# Pairing a Strand and Packing a Helix on a Tol-Pal Thioesterase

The target is the Tol-pal system-associated acyl-CoA thioesterase from Tepidiphilus.

Target sequence: MRYNGPAMDASAPAESHAIELRVYYEDTDCAGLVYYANYLRFCERGRTELLRGLGFSQNELMREHGIGFVVHRLQAHYRHPARLDDLLRLETRAVSATRTTVVFAQRLLRGDLPLFDAEVTVACVDLQRGRPVALPAAVRARLFLS

Starting minibinder: GREFTLLVIPEPLPNGGVTVEMSIEYKDDDGEVRYASITLEKPDKDDDNFTVRITSSSSSSSSVVSDDLPAELFEEFYLVALDLLQRFALR

Co-folded model of the target and the binder:
Amino acid sequence: MRYNGPAMDASAPAESHAIELRVYYEDTDCAGLVYYANYLRFCERGRTELLRGLGFSQNELMREHGIGFVVHRLQAHYRHPARLDDLLRLETRAVSATRTTVVFAQRLLRGDLPLFDAEVTVACVDLQRGRPVALPAAVRARLFLS
Amino acid sequence: GREFTLLVIPEPLPNGGVTVEMSIEYKDDDGEVRYASITLEKPDKDDDNFTVRITSSSSSSSSVVSDDLPAELFEEFYLVALDLLQRFALR
């Protein structure tokens, strides 16, 4: 690599993260098509693993800080069906944030073919009170400055 | 499967319950863009019962209950709404 300078676009969103998912029989209906609800479960795994990769265990955030993340808004585009035995790649990146929310962009692919994409807004909540609270500063910083 | 766009907005209720409104945009068999919504309500976190309601968009002027959503989309979105009531909207 000849060039070792800073990134070309300092305003780019936080690191993209990816997980691989094999479609199992349990994920599908009798015709071998993935249930639409399971795409959203795949997405939740992707967001969880993105946070884990940044050093944040959701269990630790819950136990030590009394906070969790809940879906506030989800918009999804189901383009093509995923099928039994497909090997899928789920890409997740943080796009923006407010004081209490984070927006994630997520895409599910089979090879180079996008099957599904979503924009998911999650809210940081105080689990005891059930109310929005500020994202921990460390979480916000790592989501967007990594 | 049919290509479509889904918007989901869960809203908390005072007793720890939740409503989940799902708005669906799709093209019918004739290629016309259609809108439908499905609302699910769990009035209390301790109540195992919930209600499901299908409503049309305001532009359709349809009644409070509509059955013009294709059956395959209704069945799958009912499952999405059930999952959201149990997993995503409840913390």
């Amino acid at each position: 690599m000849r060039y070792n300078g800073p990134a070309m676009d300092a305003s780019a969103p936080a690191e993209s993260h990816a997980i691989e998912l094999r479609v199992y029989y349990e994920d599908t209906d009798c015709a071998g098509l993935v249930y639409y609800a399971n795409y959203l479960r795949f997405c939740e795994r992707g967001r969880t693993e993105l946070l884990r990769g940044l050093g944040f265990s959701q269990n630790e955030l819950m136990r030590e800080h009394g906070i969790g993340f809940v879906v506030h808004r989800l918009q999804a585009h189901y383009r093509h069906p995923a099928r039994l035995d497909d090997l899928l790649r789920l890409e997740t990146r943080a796009v923006s944030a407010t004081r209490t929310t984070v927006v994630f962009a997520q895409r599910l692919l089979r090879g180079d073919l996008p099957l599904f994409d979503a924009e998911v807004t999650v809210a940081c909540v105080d689990l005891q009170r059930g109310r929005p609270v500020a994202l921990p500063a460390a979480v916000r910083a790592r989501l967007f400055l990594s | 499967g049919r290509e479509f766009t889904l918007l989901v907005i869960p809203e908390p209720l005072p007793n720890g319950g939740v409503t989940v409104e799902m708005s669906i945009e799709y093209k019918d068999d004739d290629g016309e863009v259609r809108y439908a919504s499905i609302t699910l309500e769990k009035p209390d976190k301790d109540d195992d019962n919930f209600t499901v309601r299908i409503t049309s968009s305001s532009s359709s002027s349809s009644s409070v209950v509509s059955d013009d959503l294709p059956a395959e989309l209704f069945e799958e979105f009912y499952l999405v709404a059930l999952d959201l009531l149990q997993r995503f909207a409840l913390r």

The structures below are computed models, and every outcome is a predicted shift in binding that nobody has measured.

## Strand 1, positions 4 to 8

Trial 1 makes two swaps in the binder's first strand, F4I + T5Q. Together they are predicted to be tolerated, with no clear change, so the baseline stays the starting design. F4 lies against the target's Y36 and Y78 and pairs with Y78, backbone to backbone. I4 keeps all of that. T5 makes only slight contact with the target's Q75, A76 and H77, while Q5 settles against H77. Isoleucine is still a sizeable hydrophobic side chain, which may be why the exchange costs little.

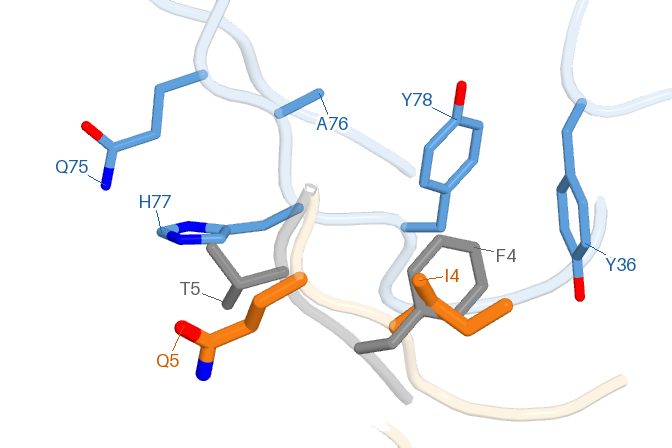
F4I and T5Q beside target residues Y36, Q75, A76, H77 and Y78, with the old side chains in gray, the new ones in orange and the target in blue. The close-ups each come from a single predicted structure, whose polar contacts are dashed; the text counts only contacts that most of the models share.

Trial 2 is a single swap further along the same strand, V8S. It is predicted to be damaging, and the baseline is unchanged. V8 rests its side chain on the target's L74 and also pairs with L74 through the backbone. The model does not place S8 reliably, so there are no new contacts to compare. A likely reason is that serine, small and polar, is a poor substitute for valine against a leucine.

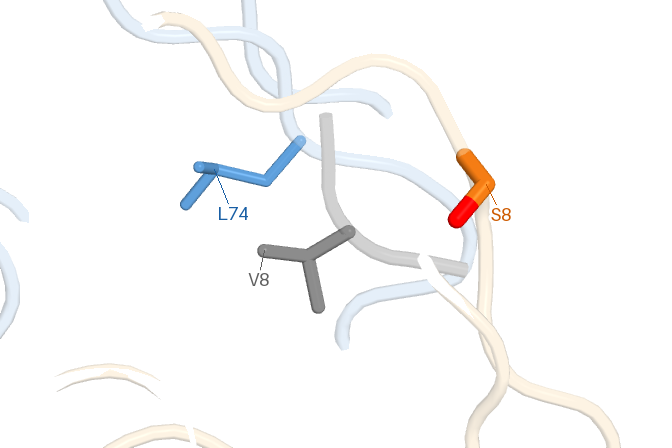
V8S near target residue L74, with the variant laid onto the earlier design's pose.

Trial 3 puts a negative charge in the strand with L6E. This swap, too, is predicted to be damaging, and it is not carried forward. In the baseline, L6 sits against the target's Y78, and its backbone pairs with A76. The variant's position is again too uncertain to read. The probable difficulty is charge: glutamate is poorly suited to the largely hydrophobic contact that leucine makes with the tyrosine ring.

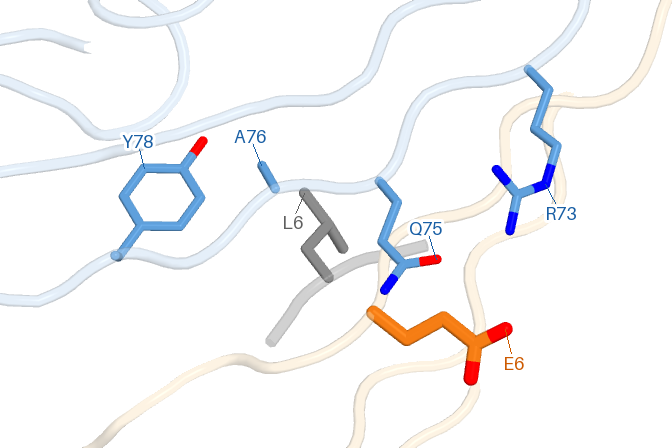
L6E near target residues R73, Q75, A76 and Y78, with the variant laid onto the earlier design's pose.

## Helix 1, positions 79 and 88

Trial 4 moves to the binder's helix with L79R + F88Y. The pair is predicted to be tolerated, leaving the baseline as it was. L79 touches the target's Y35, and R79 does the same. F88 lies against E44 and V71; Y88 instead contacts V70, and its side chain hydrogen-bonds to the backbone of V71. That new bond may offset the contacts that are lost, though the two swaps were not tested apart.

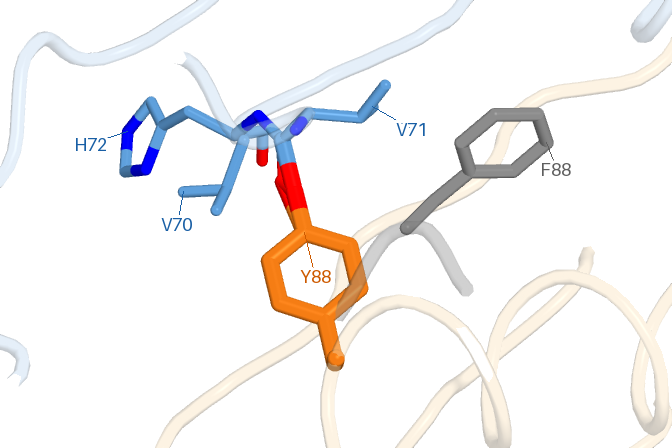
F88Y near target residues V70, V71 and H72, with the old binder laid onto the new pose.

Trial 5 returns to the same helix position with F88I alone. It is predicted to be tolerated, and the baseline again stands. Here the contacts thin out: F88 meets the target's E44 and V71, whereas I88 has only a marginal contact with V71. That loss brings no clear predicted penalty, which suggests that the aromatic ring at position 88 contributes little to this version of the interface.

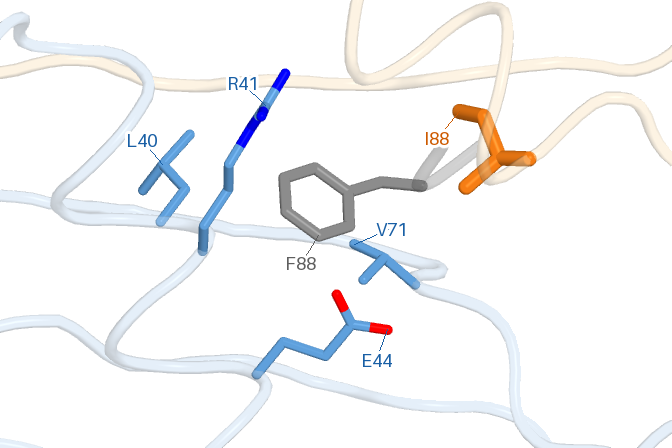
F88I near target residues L40, R41, E44 and V71.

## Strand 1 and helix 1 in turn

Trial 6 pairs a loop swap with a strand swap, E3R + L7A. The combination is predicted to be damaging and is left behind. E3 lies at the edge of the interface, lightly touching the target's Y78 and R79, while L7 covers R73 and Q75. Neither new residue is placed with confidence. Alanine offers far less surface than leucine, and an arginine at position 3 would bring positive charge towards R79. Either could contribute, and the trial cannot separate them.

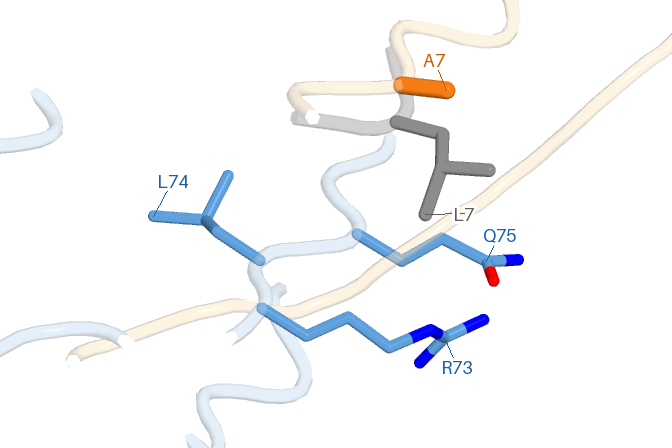
L7A near target residues R73, L74 and Q75, with the variant laid onto the earlier design's pose.

Trial 7 changes charge near one end of the helix and size at the binder's last residue, with E76R + R91K. The pair is predicted to be tolerated, so neither swap is adopted. E76 contacts the target's Y35 and Y36, and its side chain hydrogen-bonds to the backbone of Y36, but it also sits near D29, another negative charge. R76 keeps only the contact with Y36. At the other site, R91 lies on V70, while K91 has just a slight contact with E44 and F69. Relief of the repulsion at D29 may balance the contacts given up.

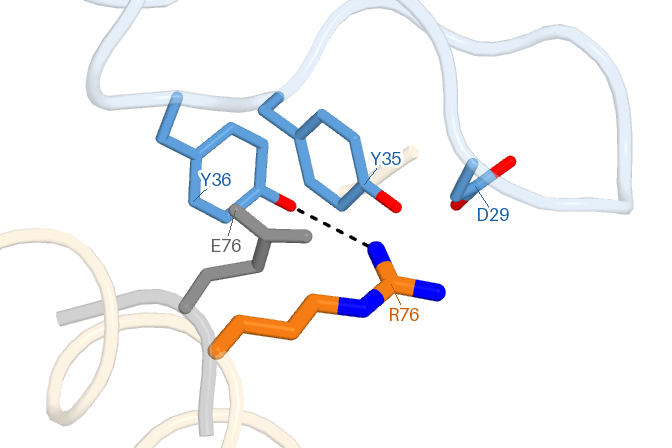
E76R near target residues D29, Y35 and Y36.

Trial 8 enlarges one strand residue and shrinks another, F4W + V8A. The double swap is predicted to be damaging, and the baseline does not move. F4 contacts the target's Y36 and Y78 and pairs with the backbone of Y78; V8 does likewise with L74. The model gives no dependable position for W4 or A8. Alanine's smaller side chain would cover less of L74, in keeping with the result for V8S, but the tryptophan may also be at fault.

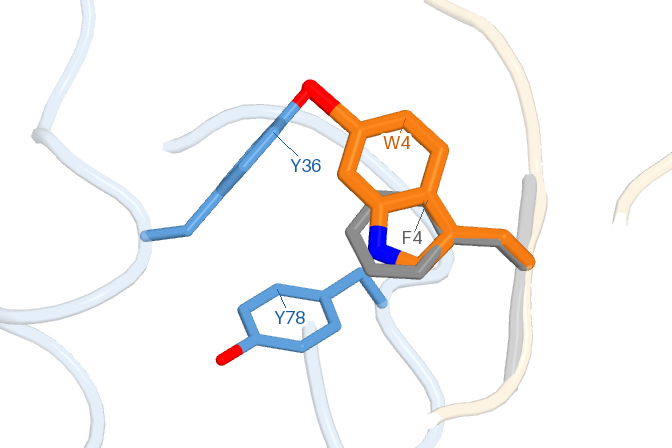
F4W near target residues Y36 and Y78.

Trial 9 builds a larger ring into the helix with L84W. The swap is predicted to be tolerated, no better and no worse than the baseline, which is retained. L84 just reaches the target's L40. W84 lies against V71 and L74 instead, and the binder's F77 gains a contact with Y78. The contacts do not explain why this added coverage brings no predicted gain. They do show that a longer contact list is not, by itself, a better prediction.

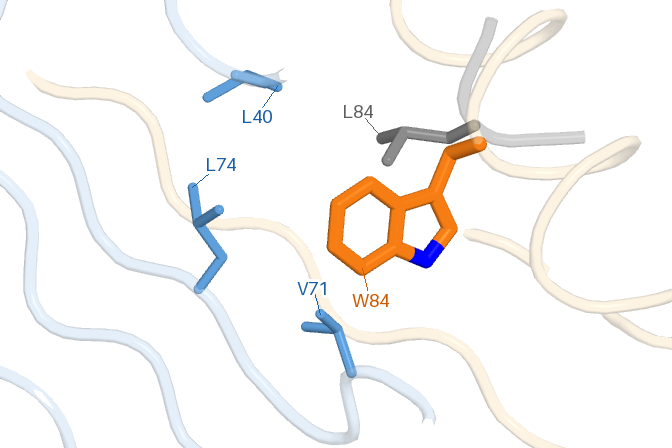
L84W near target residues L40, V71 and L74.

## The end of the strand, the last residue and the strand's middle

Trial 10 combines a swap late in the strand with one at the binder's last residue, P10V + R91L. It is predicted to be strongly advantageous, and both swaps enter the baseline. P10 touches the target's H72 but forms no hydrogen bond with it. V10 bonds to H72 through its backbone, extending the pairing between the two strands. L91 stays on V70, as R91 did, now without a charge. Proline's ring restricts backbone hydrogen bonding, so valine plausibly suits this strand better. Since the swaps arrived together, the share owed to each is unknown.

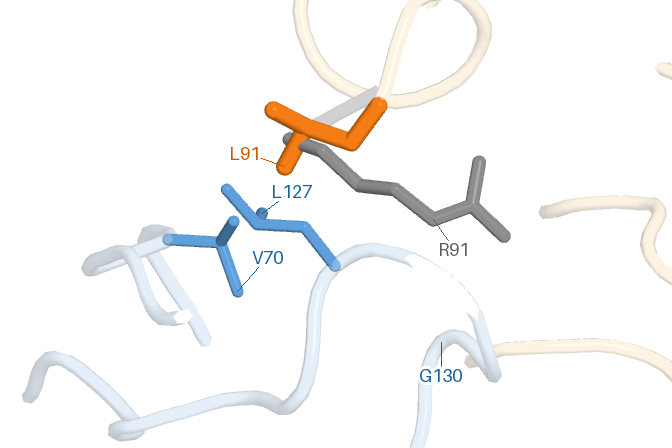
R91L near target residues V70, L127 and G130.

Trial 11 makes a conservative swap on the new baseline, L6M. It is predicted to be advantageous, and because it is the only change, the gain belongs to it. M6 joins the baseline. L6 touches the target's L74 and Y78 and pairs with the backbone of A76. M6 keeps the pairing and the contact with Y78, while the one with L74 is no longer seen in this comparison. The contacts therefore do not account for the improvement. What can be said is that methionine is hydrophobic and of similar size, so the character of the site is preserved.

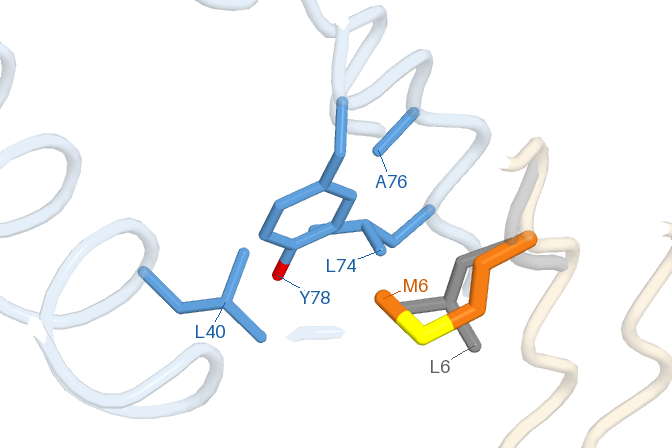
L6M near target residues L40, L74, A76 and Y78.

Trial 12 joins a strand swap to a helix swap, T5K + E76Q. Together they are predicted to be advantageous, and both are carried forward. K5 remains against the target's H77, where T5 was. Q76 preserves everything useful that E76 did: it contacts Y35 and Y36, and its side chain still hydrogen-bonds to the backbone of Y36. What disappears is the negative charge near D29. Removing that repulsion without losing the bond is an attractive explanation, but the part played by K5 is not isolated.

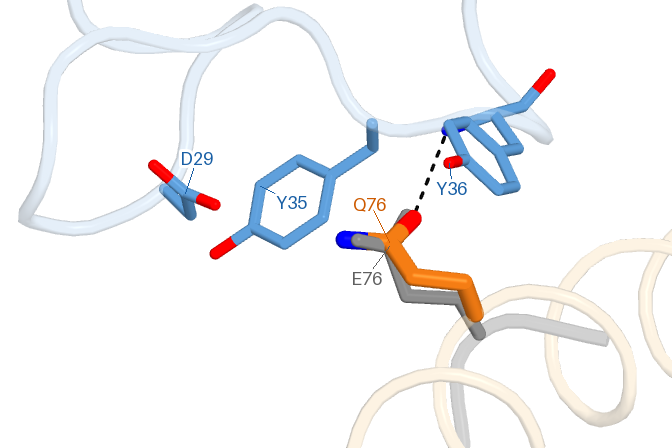
E76Q near target residues D29, Y35 and Y36.

## The chain ends and the middle of the helix

Trial 13 alters both ends of the binder with G1N + L91E. The pair is predicted to be damaging, so G1 and L91 remain. G1 has a faint contact with the target's R79, and N1 has no lasting one. L91 lies against V70 and L127; E91 leaves them for Q128 and R129, and its side chain hydrogen-bonds to the backbone of R129. Meanwhile the binder's L84 loses V71. The new polar contacts may not repay the hydrophobic ones, although the effect of G1N is not separated.

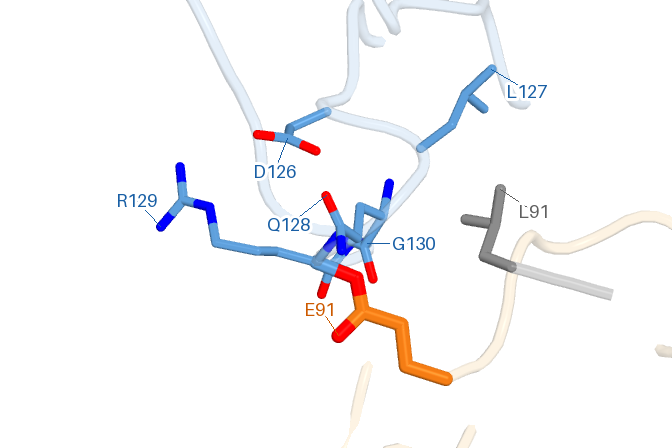
L91E near target residues D126, L127, Q128, R129 and G130, with the old binder laid onto the new pose.

Trial 14 adds a little bulk to the middle of the helix with V80I. The swap is predicted to be tolerated, with V80 kept in the baseline. V80 nestles against the target's Y36 and A37. I80 keeps both and reaches L40 as well. The two side chains are alike in their hydrophobic character, which fits an outcome of no clear change, even with the extra contact.

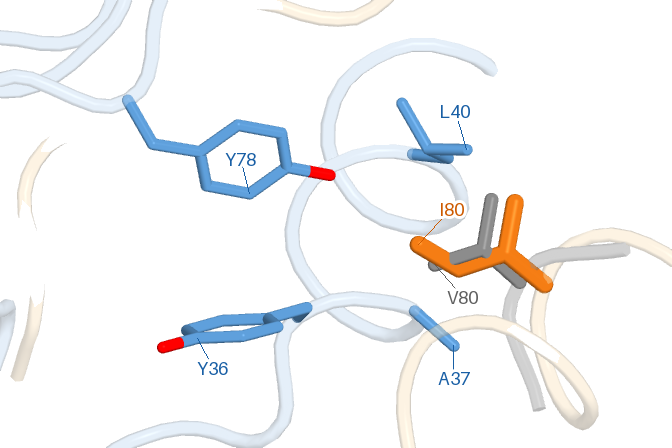
V80I near target residues Y36, A37, L40 and Y78.

## Strand 1 and its flanks

Trial 15 tests an aromatic ring in the strand and a charge at the last residue, M6F + L91K. The combination is predicted to be severely damaging and is not kept. The altered residues themselves look well placed: F6 touches the target's L74, A76 and Y78 and keeps its backbone pairing with A76, and K91 still lies on V70 and L127. The losses are among their neighbours, where V8 comes away from L74, I9 from R73 and L84 from V71. The bulkier ring may disturb the strand around it, but the lysine could share the blame.

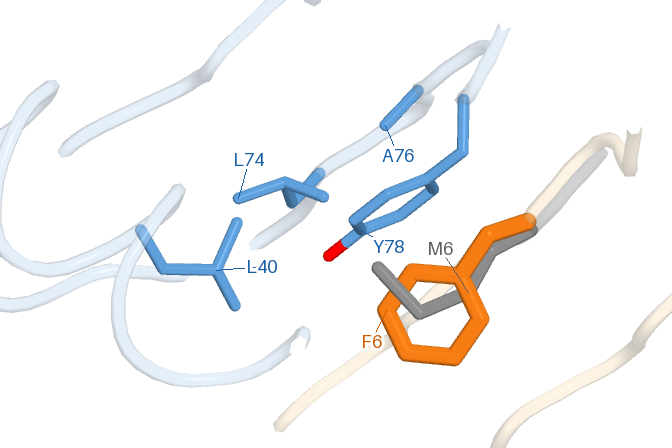
M6F near target residues L40, L74, A76 and Y78.

Trial 16 works at the start of the strand with R2M + F4V. These swaps are predicted to be tolerated, and the baseline keeps R2 and F4. R2 only grazes the target's Y78, while M2 forms a hydrogen bond to Y36 through its backbone. V4 preserves F4's contacts with Y36 and Y78 and the backbone pairing with Y78. Elsewhere, V8 loses its side-chain contact with L74. The new bond and the lost contact may roughly cancel.

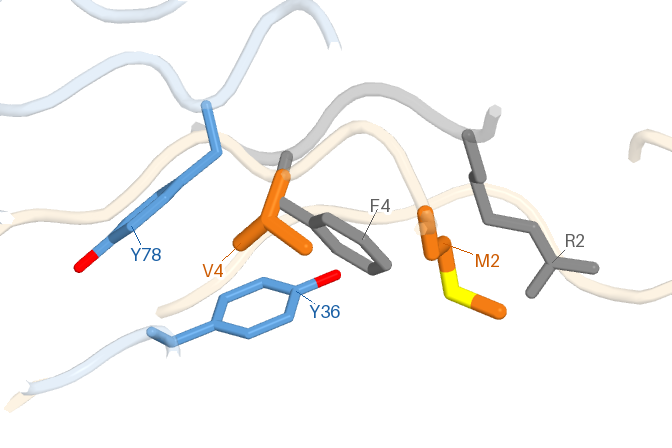
R2M and F4V near target residues Y36 and Y78.

## The resulting design

The best design is the baseline left by trial 12, which carries T5K, L6M, P10V, E76Q and R91L. It is predicted to bind far better than the starting design, and its modelled interface is confident.

Final design: GREFKMLVIVEPLPNGGVTVEMSIEYKDDDGEVRYASITLEKPDKDDDNFTVRITSSSSSSSSVVSDDLPAELFEQFYLVALDLLQRFALL

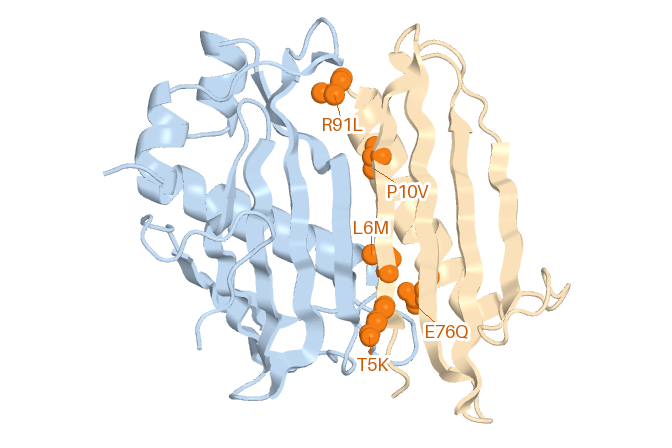
The whole final complex, with the target in pale blue, the binder in pale orange and the side chains that differ from the start as orange spheres.

## What this target wants from a binder

The predictions favor a binder that does two things at once: pair a strand with the target's strand from H72 to Y78, and lay a helix over Y35, Y36 and A37.

In the strand, binder positions 4, 6, 8 and 10 pair through their backbones with the target's Y78, A76, L74 and H72. Position 4 accepts phenylalanine, isoleucine or valine; tryptophan was tried only beside V8A, in a pair that did poorly. Position 6 wants an uncharged, flexible hydrophobic side chain. Methionine is favored over leucine, glutamate is predicted to be damaging, and phenylalanine is suspect, though it was tested only with L91K. Position 8 wants valine, since serine alone is damaging and alanine fares badly in a pair. Position 10 appears to favor valine over proline, with the caveat that R91L came with it. Leucine at position 7 is worth keeping, although its one replacement was paired with E3R.

On the helix, position 76 is best served by a neutral side chain that can hydrogen-bond to the backbone of Y36 without bringing negative charge to D29. Glutamine does this, though its gain is shared with T5K. Position 80 takes valine or isoleucine. Positions 79, 84 and 88 are more forgiving, so changes there are predicted to matter less. D83 forms a salt bridge with the target's R41, and R87 forms one with E44 while sitting near the like charge of R41; neither was varied, so their importance remains open.

At the last residue, leucine against V70 and L127 looks like the best choice. Once it is in place, both charged replacements appear in damaging pairs, but never alone. Above all, the predictions favor protecting the strand pairing and its hydrophobic contacts, keeping negative charge away from D29, and not counting on extra contacts alone to improve a design.